Changes to a nanobody against methylated-DNA--protein-cysteine methyltransferase

The target was methylated-DNA--protein-cysteine methyltransferase from Streblomastix strix, possibly a single domain of it: MKKYAVFDTPIGKLTAEEDNGSITKLRCVDNSGIIESNTQLFDRLRVWLADYFAGKKSTDNIPVKPSGTEFQLEVWDQLQQIKYGETKTYGEIAKNIAKKRGIDKMSAQAVGQASNRNPIALLIPCHRMVGADGIGGYGHGNSGIESKRTLLKLEGHSNL

The starting binder was this nanobody, numbered sequentially along the chain: QVQLVESGGGLVQAGGSLRLSCAASGSTISGKTMGWYRQAPGKQRELVAAIFFDGITLYADSVKGRFTLSRDNAKNTVYLQMNSLKPEDTAVYYCNVYERGVYWGQGTQVTVSS

All structures and changes in binding below were predicted by computer, and none was measured experimentally.

Trial 1. The change p.Gly101Pro replaced a CDR3 glycine that only grazed target Ala50. Predicted affinity increased, and the variant became the reference. Pro101 made no lasting contact itself, but binder Thr33, Leu47 and Leu58 gained contacts with target Pro10, Gly12 and Thr150, respectively. Binder Leu58 left target Ile11, and binder Asp61 lost its hydrogen bond to target Ser143. Proline restricts the backbone, so it may have helped by steadying the loop.

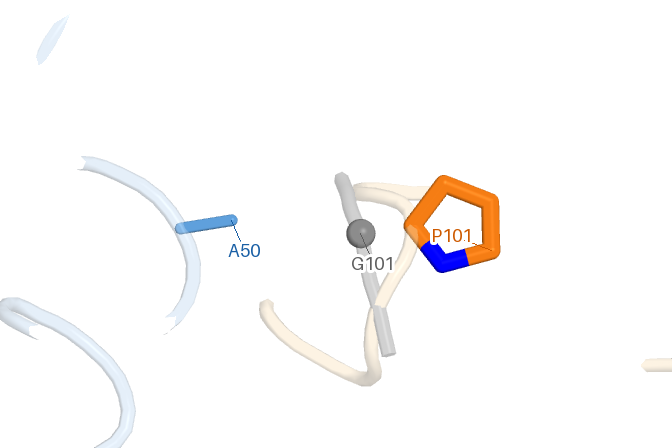
The change p.Gly101Pro near target Ala50, with the old side chain in gray, the new one in orange and target residues in blue. These views use one predicted model apiece and draw its polar contacts as dashes; the discussion ignores those that don't recur across predictions.

Trial 2. In CDR2, p.Ile56Thr altered a residue that rested against target Lys153. The variant was predicted to bind better and became the reference. Thr56 kept that contact and added a hydrogen bond to the lysine. A small polar side chain probably suited this charged neighbor better than a hydrocarbon did.

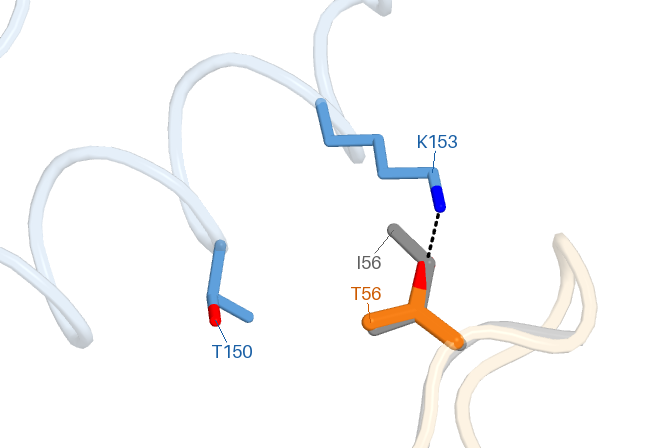
The change p.Ile56Thr beside target Thr150 and Lys153.

Trial 3. The change p.Asp54Asn removed the charge from a CDR2 residue that lightly brushed target Lys153 and Leu154. Predicted binding was sharply reduced, and the reference stood. The nanobody adopted a different pose, with Asn54 against target Pro10. Losing a negative charge near Lys153 may have mattered, although the faint original contacts did not explain so large an effect.

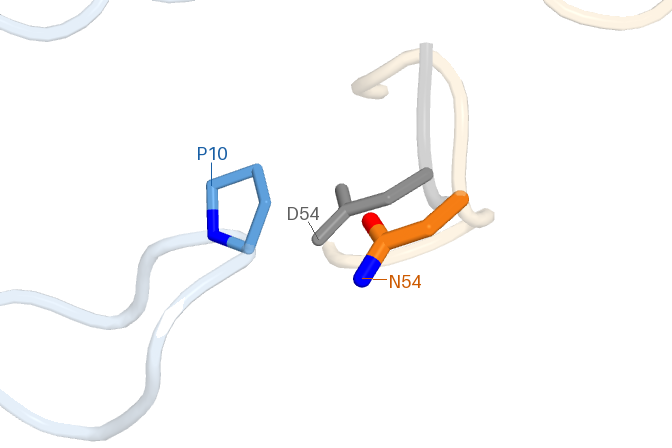
The change p.Asp54Asn with target Pro10, the old binder overlaid on the new pose.

Trial 4. Three CDR2 changes came together in p.Phe52Ser + p.Asp54Ser + p.Thr56Ala. Binder Phe52 had nestled among target Pro10, Ile11, Phe53, Thr150 and Leu154, while Asp54 skimmed target Lys153 and Leu154 and Thr56 hydrogen-bonded to that lysine. The set was computed to be very unfavorable and was dropped. In a new pose, both serines hydrogen-bonded to target Asp51, and Ala56 lay loosely by target Val47 and Asp51. Removing the ring from its largely nonpolar patch was a plausible cause, but the changes could not be separated.

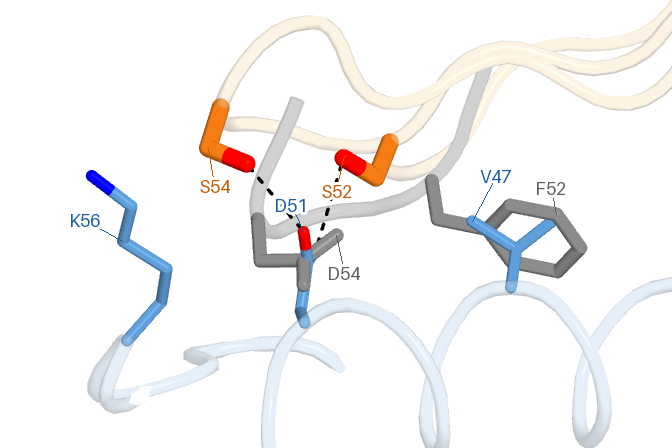
The changes p.Phe52Ser + p.Asp54Ser with target Val47, Asp51 and Lys56, the old binder overlaid on the new pose.

Trial 5. Next came p.Phe53Tyr + p.Thr56Tyr + p.Tyr98His. In CDR2, binder Phe53 had covered target Phe53, Ala54, Gly55 and Leu154, and Thr56 had engaged target Lys153. Tyr98 in CDR3 had lain against target Pro10, Ala50, Phe53 and Ala54 and hydrogen-bonded to the backbone of target Asp8. Predicted affinity decreased greatly, so none was kept. The variant could not be placed reliably on the target, leaving no new contacts to interpret and no single change to blame.

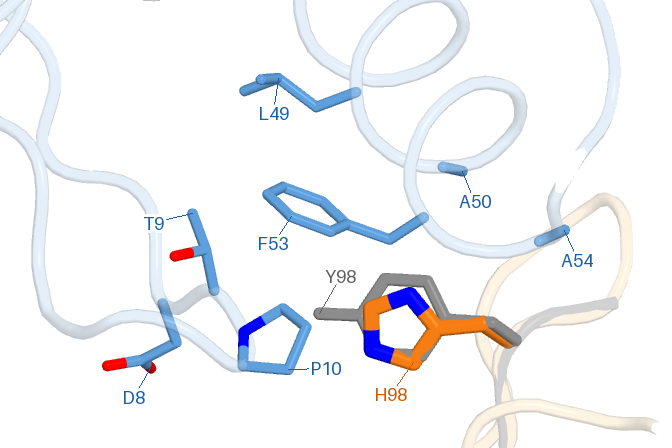
The change p.Tyr98His near target Asp8, Pro10, Ala50, Phe53 and Ala54, the variant overlaid on the earlier pose.

Trial 6. The change p.Phe52Trp enlarged the CDR2 ring that sat among target Pro10, Ile11, Phe53, Thr150 and Leu154. This variant was predicted to bind far worse and was set aside. Trp52 kept most of those neighbors but exchanged Leu154 for Leu151. Although some contacts formed elsewhere, binder Tyr37, Leu47 and Phe53 lost their packing against target Thr9, Ile11 and Phe53, respectively. The larger ring probably fitted only by disturbing the surrounding interface.

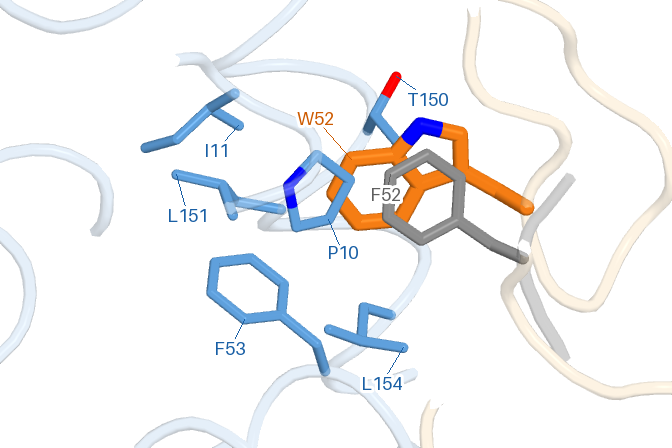
The change p.Phe52Trp among target Pro10, Ile11, Phe53, Thr150, Leu151 and Leu154.

Trial 7. With p.Tyr98Arg, a flexible, charged side chain replaced the CDR3 ring that touched target Pro10, Ala50, Phe53 and Ala54 and bonded to the Asp8 backbone. The change was computed to be strongly unfavorable and was discarded. The pose shifted, and Arg98 hydrogen-bonded to the backbone of target Phe53 and Leu154. Arginine was likely a poor substitute for a flat ring on this nonpolar surface.

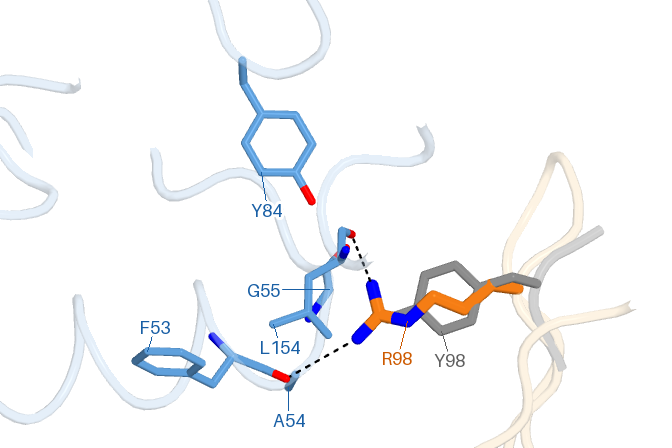
The change p.Tyr98Arg near target Phe53, Ala54, Gly55 and Leu154, the old binder overlaid on the new pose.

Trial 8. The change p.Phe52Ile put a branched aliphatic residue in place of the ring contacting target Pro10, Ile11, Phe53, Thr150 and Leu154. Predicted binding was reduced, and Phe52 stayed. Ile52 reached only Pro10 and Leu154. Binder Leu58 gained a contact with target Pro10, but binder Thr33 lost one, and framework Tyr37 lost its packing and hydrogen bond with target Thr9. Hydrophobicity alone seemed insufficient without the ring's reach.

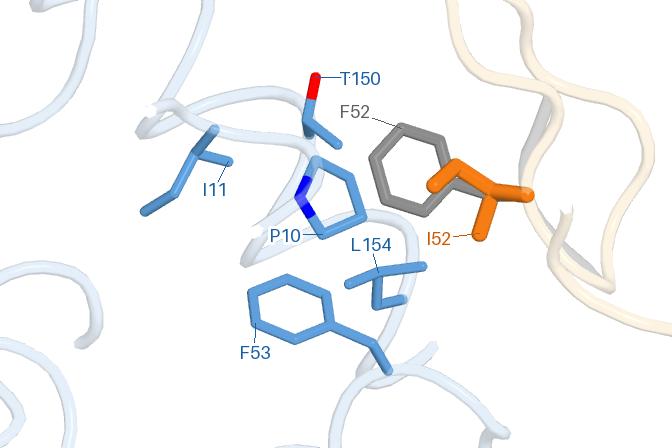
The change p.Phe52Ile among target Pro10, Ile11, Phe53, Thr150 and Leu154.

Trial 9. In p.Phe53Ser, the neighboring CDR2 ring, which lay across target Phe53, Ala54, Gly55 and Leu154, gave way to a small polar residue. Predicted affinity decreased steeply, and the reference was retained. Ser53 had no persistent contact with the target, and binder Tyr98 lost touch with target Ala50. Serine was presumably too short and polar to cover this patch.

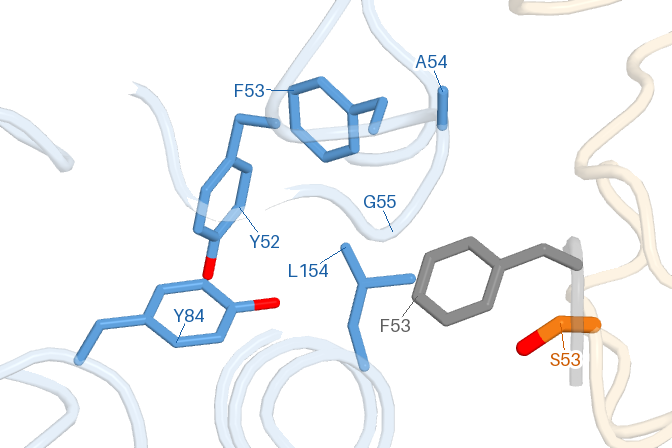
The change p.Phe53Ser beside target Phe53, Ala54, Gly55 and Leu154.

Trial 10. The combination p.Phe53Trp + p.Glu99Asp + p.Val102Asp altered the same ring over target Phe53, Ala54, Gly55 and Leu154, plus two CDR3 residues. Binder Glu99 had grazed target Ala50, and Val102 had leaned on it. Predicted binding was essentially unchanged, so the reference stayed. Trp53 kept the phenylalanine's partners, Asp99 still skimmed target Ala50, and Asp102 made no stable contact. Position 53 appeared to have room for a larger ring, though opposing effects could have canceled out.

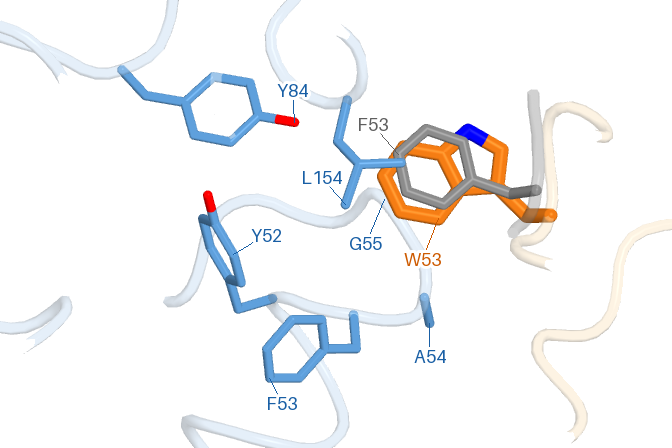
The change p.Phe53Trp beside target Phe53, Ala54, Gly55 and Leu154.

Trial 11. The set p.Thr56Ile + p.Thr57Ile + p.Pro101Gly restored two starting residues and altered another in CDR2. Binder Thr56 had hydrogen-bonded to target Lys153, whereas Thr57 and Pro101 had no regular partners. The variant was predicted to bind worse and was dropped. Ile56 touched target Thr150 and Lys153 without the hydrogen bond, Ile57 stayed clear, and Gly101 grazed target Ala50. Binder Arg100 also lost its salt bridge to target Asp51. The result agreed with trials 1 and 2, but left the effect of Ile57 unknown.

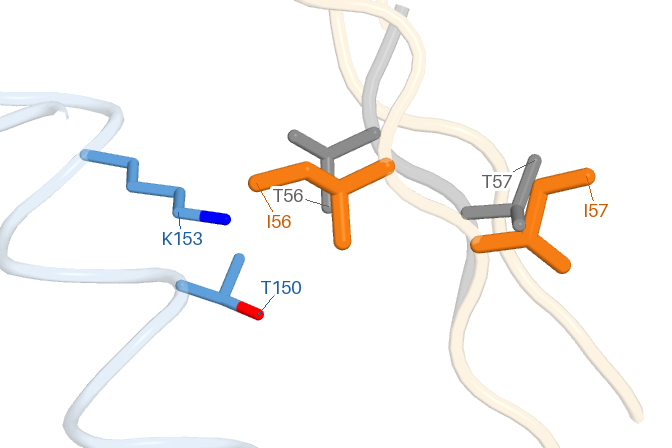
The changes p.Thr56Ile + p.Thr57Ile near target Thr150 and Lys153.

Trial 12. The change p.Arg100Tyr replaced the CDR3 arginine that formed a salt bridge with target Asp51. Predicted binding was greatly reduced, and Arg100 was kept. Tyr100 rested against target Val47 instead. That contact apparently could not make up for the lost charge pair.

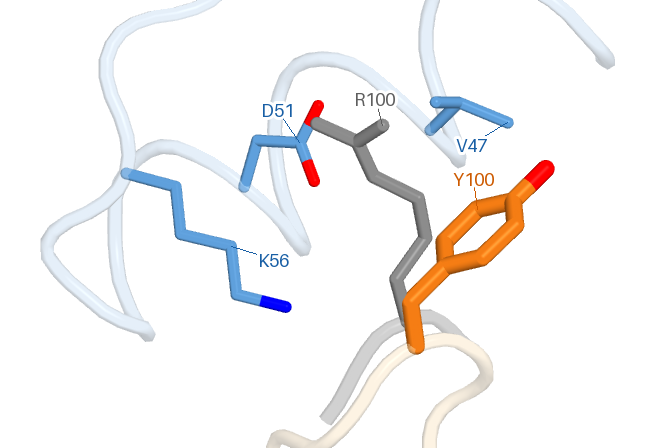
The change p.Arg100Tyr near target Val47, Asp51 and Lys56.

Trial 13. With p.Thr56Val, a methyl group replaced the hydroxyl of the CDR2 residue hydrogen-bonded to target Lys153. The change was computed to be unfavorable and was not carried forward. Val56 only brushed target Thr150 and Lys153, and binder Phe53 lost contact with target Phe53. Because valine and threonine are similar in shape, the comparison pointed to polarity as the useful property here.

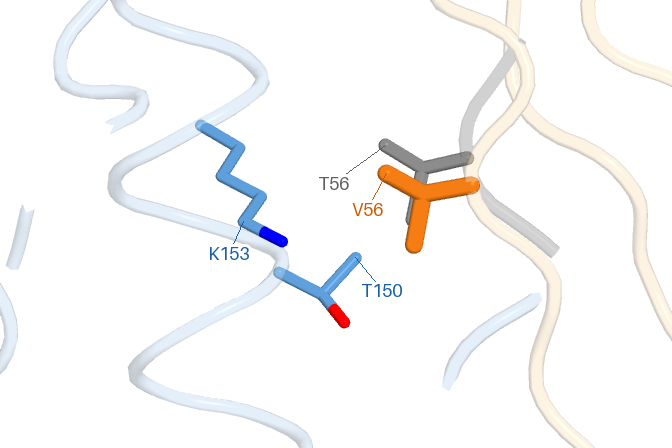
The change p.Thr56Val beside target Thr150 and Lys153.

Trial 14. The change p.Phe52Leu placed another aliphatic residue where the ring met target Pro10, Ile11, Phe53, Thr150 and Leu154. Predicted affinity decreased, leaving the reference in place. Like isoleucine, Leu52 retained only Pro10 and Leu154, with the same losses at binder Thr33 and Tyr37. Together with the tryptophan result, this suggested a site closely matched to phenylalanine.

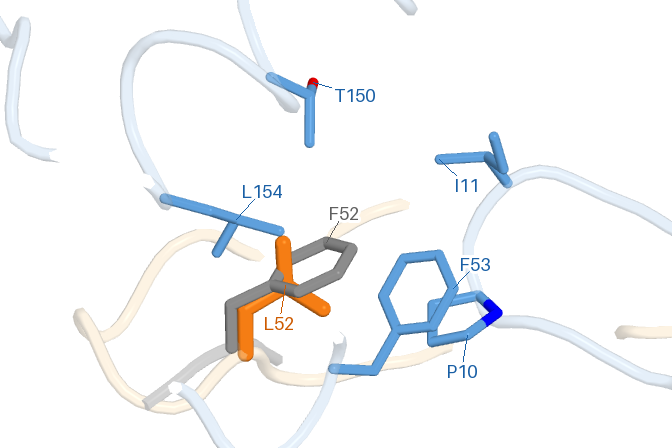
The change p.Phe52Leu among target Pro10, Ile11, Phe53, Thr150 and Leu154.

Trial 15. In p.Asp54Asn + p.Thr56Asp + p.Glu99Ala, a negative charge moved along CDR2 and another left CDR3. Binder Asp54 had skimmed target Lys153 and Leu154, Thr56 had hydrogen-bonded to that lysine, and Glu99 had grazed target Ala50. Predicted binding was improved, and all three changes entered the reference. Asn54 kept its light contacts, Asp56 just reached Lys153, and Ala99 had no steady partner. Binder Arg100 gained contacts with target Ala54 and the like-charged Lys56, while binder Tyr98 lost its bond to the target's Asp8 backbone. Asp56 may have supplied the charge whose removal accompanied the drop in trial 3, and losing Glu99 may have freed Arg100, but neither effect was isolated.

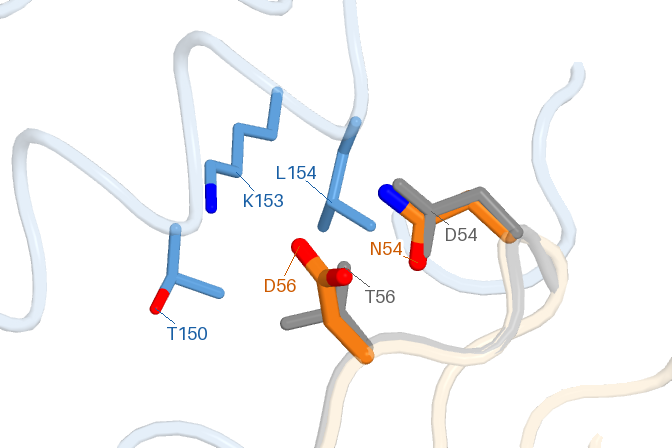
The changes p.Thr56Asp + p.Asp54Asn near target Thr150, Lys153 and Leu154.

Trial 16. The change p.Phe53Ser was applied to the new reference, where the ring still covered target Phe53, Ala54, Gly55 and Leu154. The variant was predicted to bind worse and was not kept. This time Ser53 hydrogen-bonded to the backbone of target Ala54, while binder Phe52 lost contact with target Ile11. The bond may have made the drop milder than in trial 9, but it did not seem to replace the ring's packing.

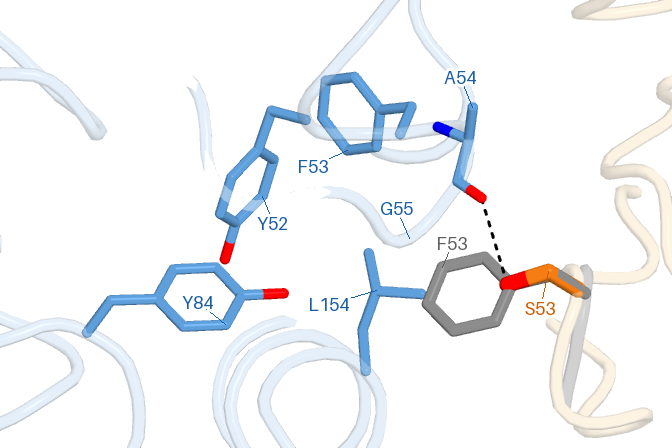
The change p.Phe53Ser near target Phe53, Ala54, Gly55 and Leu154.

Trial 17. The set p.Thr33Val + p.Leu58Tyr + p.Tyr98Ile spanned all three CDRs. Binder Thr33 had touched target Pro10 and hydrogen-bonded to the backbone of target Phe53, Leu58 had met target Thr150, and Tyr98 had covered target Pro10, Ala50, Phe53 and Ala54. The combination was computed to be highly unfavorable and was discarded. No dependable pose emerged. Losing the Thr33 hydroxyl, adding bulk at position 58 or removing the Tyr98 ring could each have contributed.

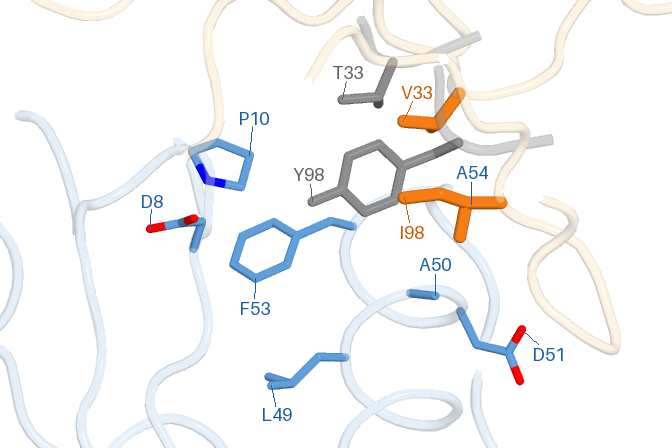
The changes p.Tyr98Ile + p.Thr33Val near target Pro10, Ala50, Phe53 and Ala54.

Trial 18. In p.Thr33Glu + p.Asp56Tyr + p.Leu58Pro, the binder residues replaced were Thr33 by target Pro10 and Phe53, Asp56 at the edge of target Lys153, and Leu58 against target Thr150. Predicted affinity decreased markedly, and the reference held. The binding arrangement was again too uncertain to interpret. A charge beside nonpolar residues, a bulky ring at position 56 and a proline distorting the CDR2 backbone were all possible causes.

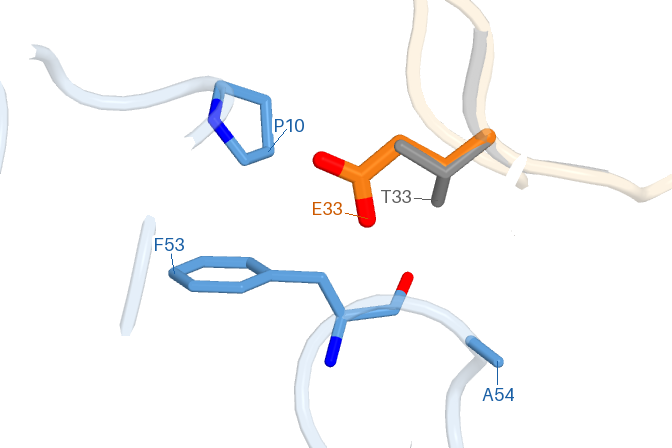
The change p.Thr33Glu near target Pro10, Phe53 and Ala54, the variant overlaid on the earlier pose.

The best design was the reference from trial 15, which differed from the start by p.Asp54Asn + p.Ile56Asp + p.Glu99Ala + p.Gly101Pro. It had a confidently modelled interface and was predicted to bind far better than the starting nanobody: QVQLVESGGGLVQAGGSLRLSCAASGSTISGKTMGWYRQAPGKQRELVAAIFFNGDTLYADSVKGRFTLSRDNAKNTVYLQMNSLKPEDTAVYYCNVYARPVYWGQGTQVTVSS

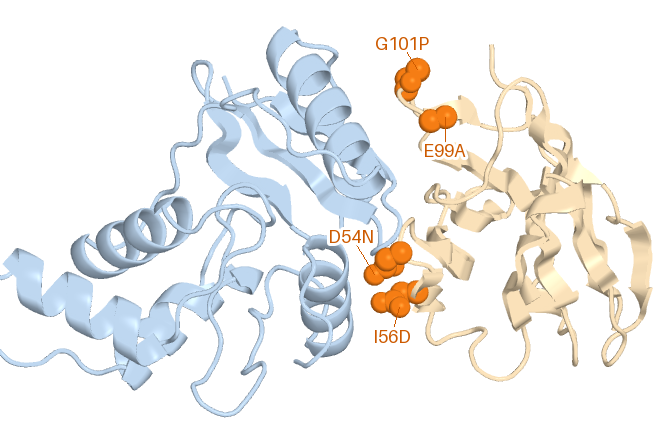
The final complex, with the target in pale blue, the binder in pale orange and side chains that differ from the start as orange spheres.

For this target, the predictions favored aromatic side chains over the nonpolar surface formed by target Pro10, Ile11, Ala50, Phe53, Ala54 and Leu154. Binder position 52 did best with phenylalanine, ahead of larger and smaller residues. Position 53 favored phenylalanine over serine and appeared to tolerate tryptophan, while position 98 favored tyrosine over arginine. Binder Thr33 and Leu58 flanked these rings but were never changed alone. Framework Tyr37, Gln44, Arg45, Leu47 and Trp104 contacted the target between Asp8 and Lys13, and Lys64 paired with target Glu146, though none was varied.

Around this core, the predictions favored binder Arg100 opposite target Asp51, proline at position 101, and a small polar residue at position 56 near target Lys153. Asn54 and Ala99 were supported only in combination with Asp56. The changes to avoid were removing the central rings, enlarging Phe52, losing the Arg100 salt bridge, placing a hydrocarbon at position 56 and, probably, leaving CDR2 without a negative charge near target Lys153.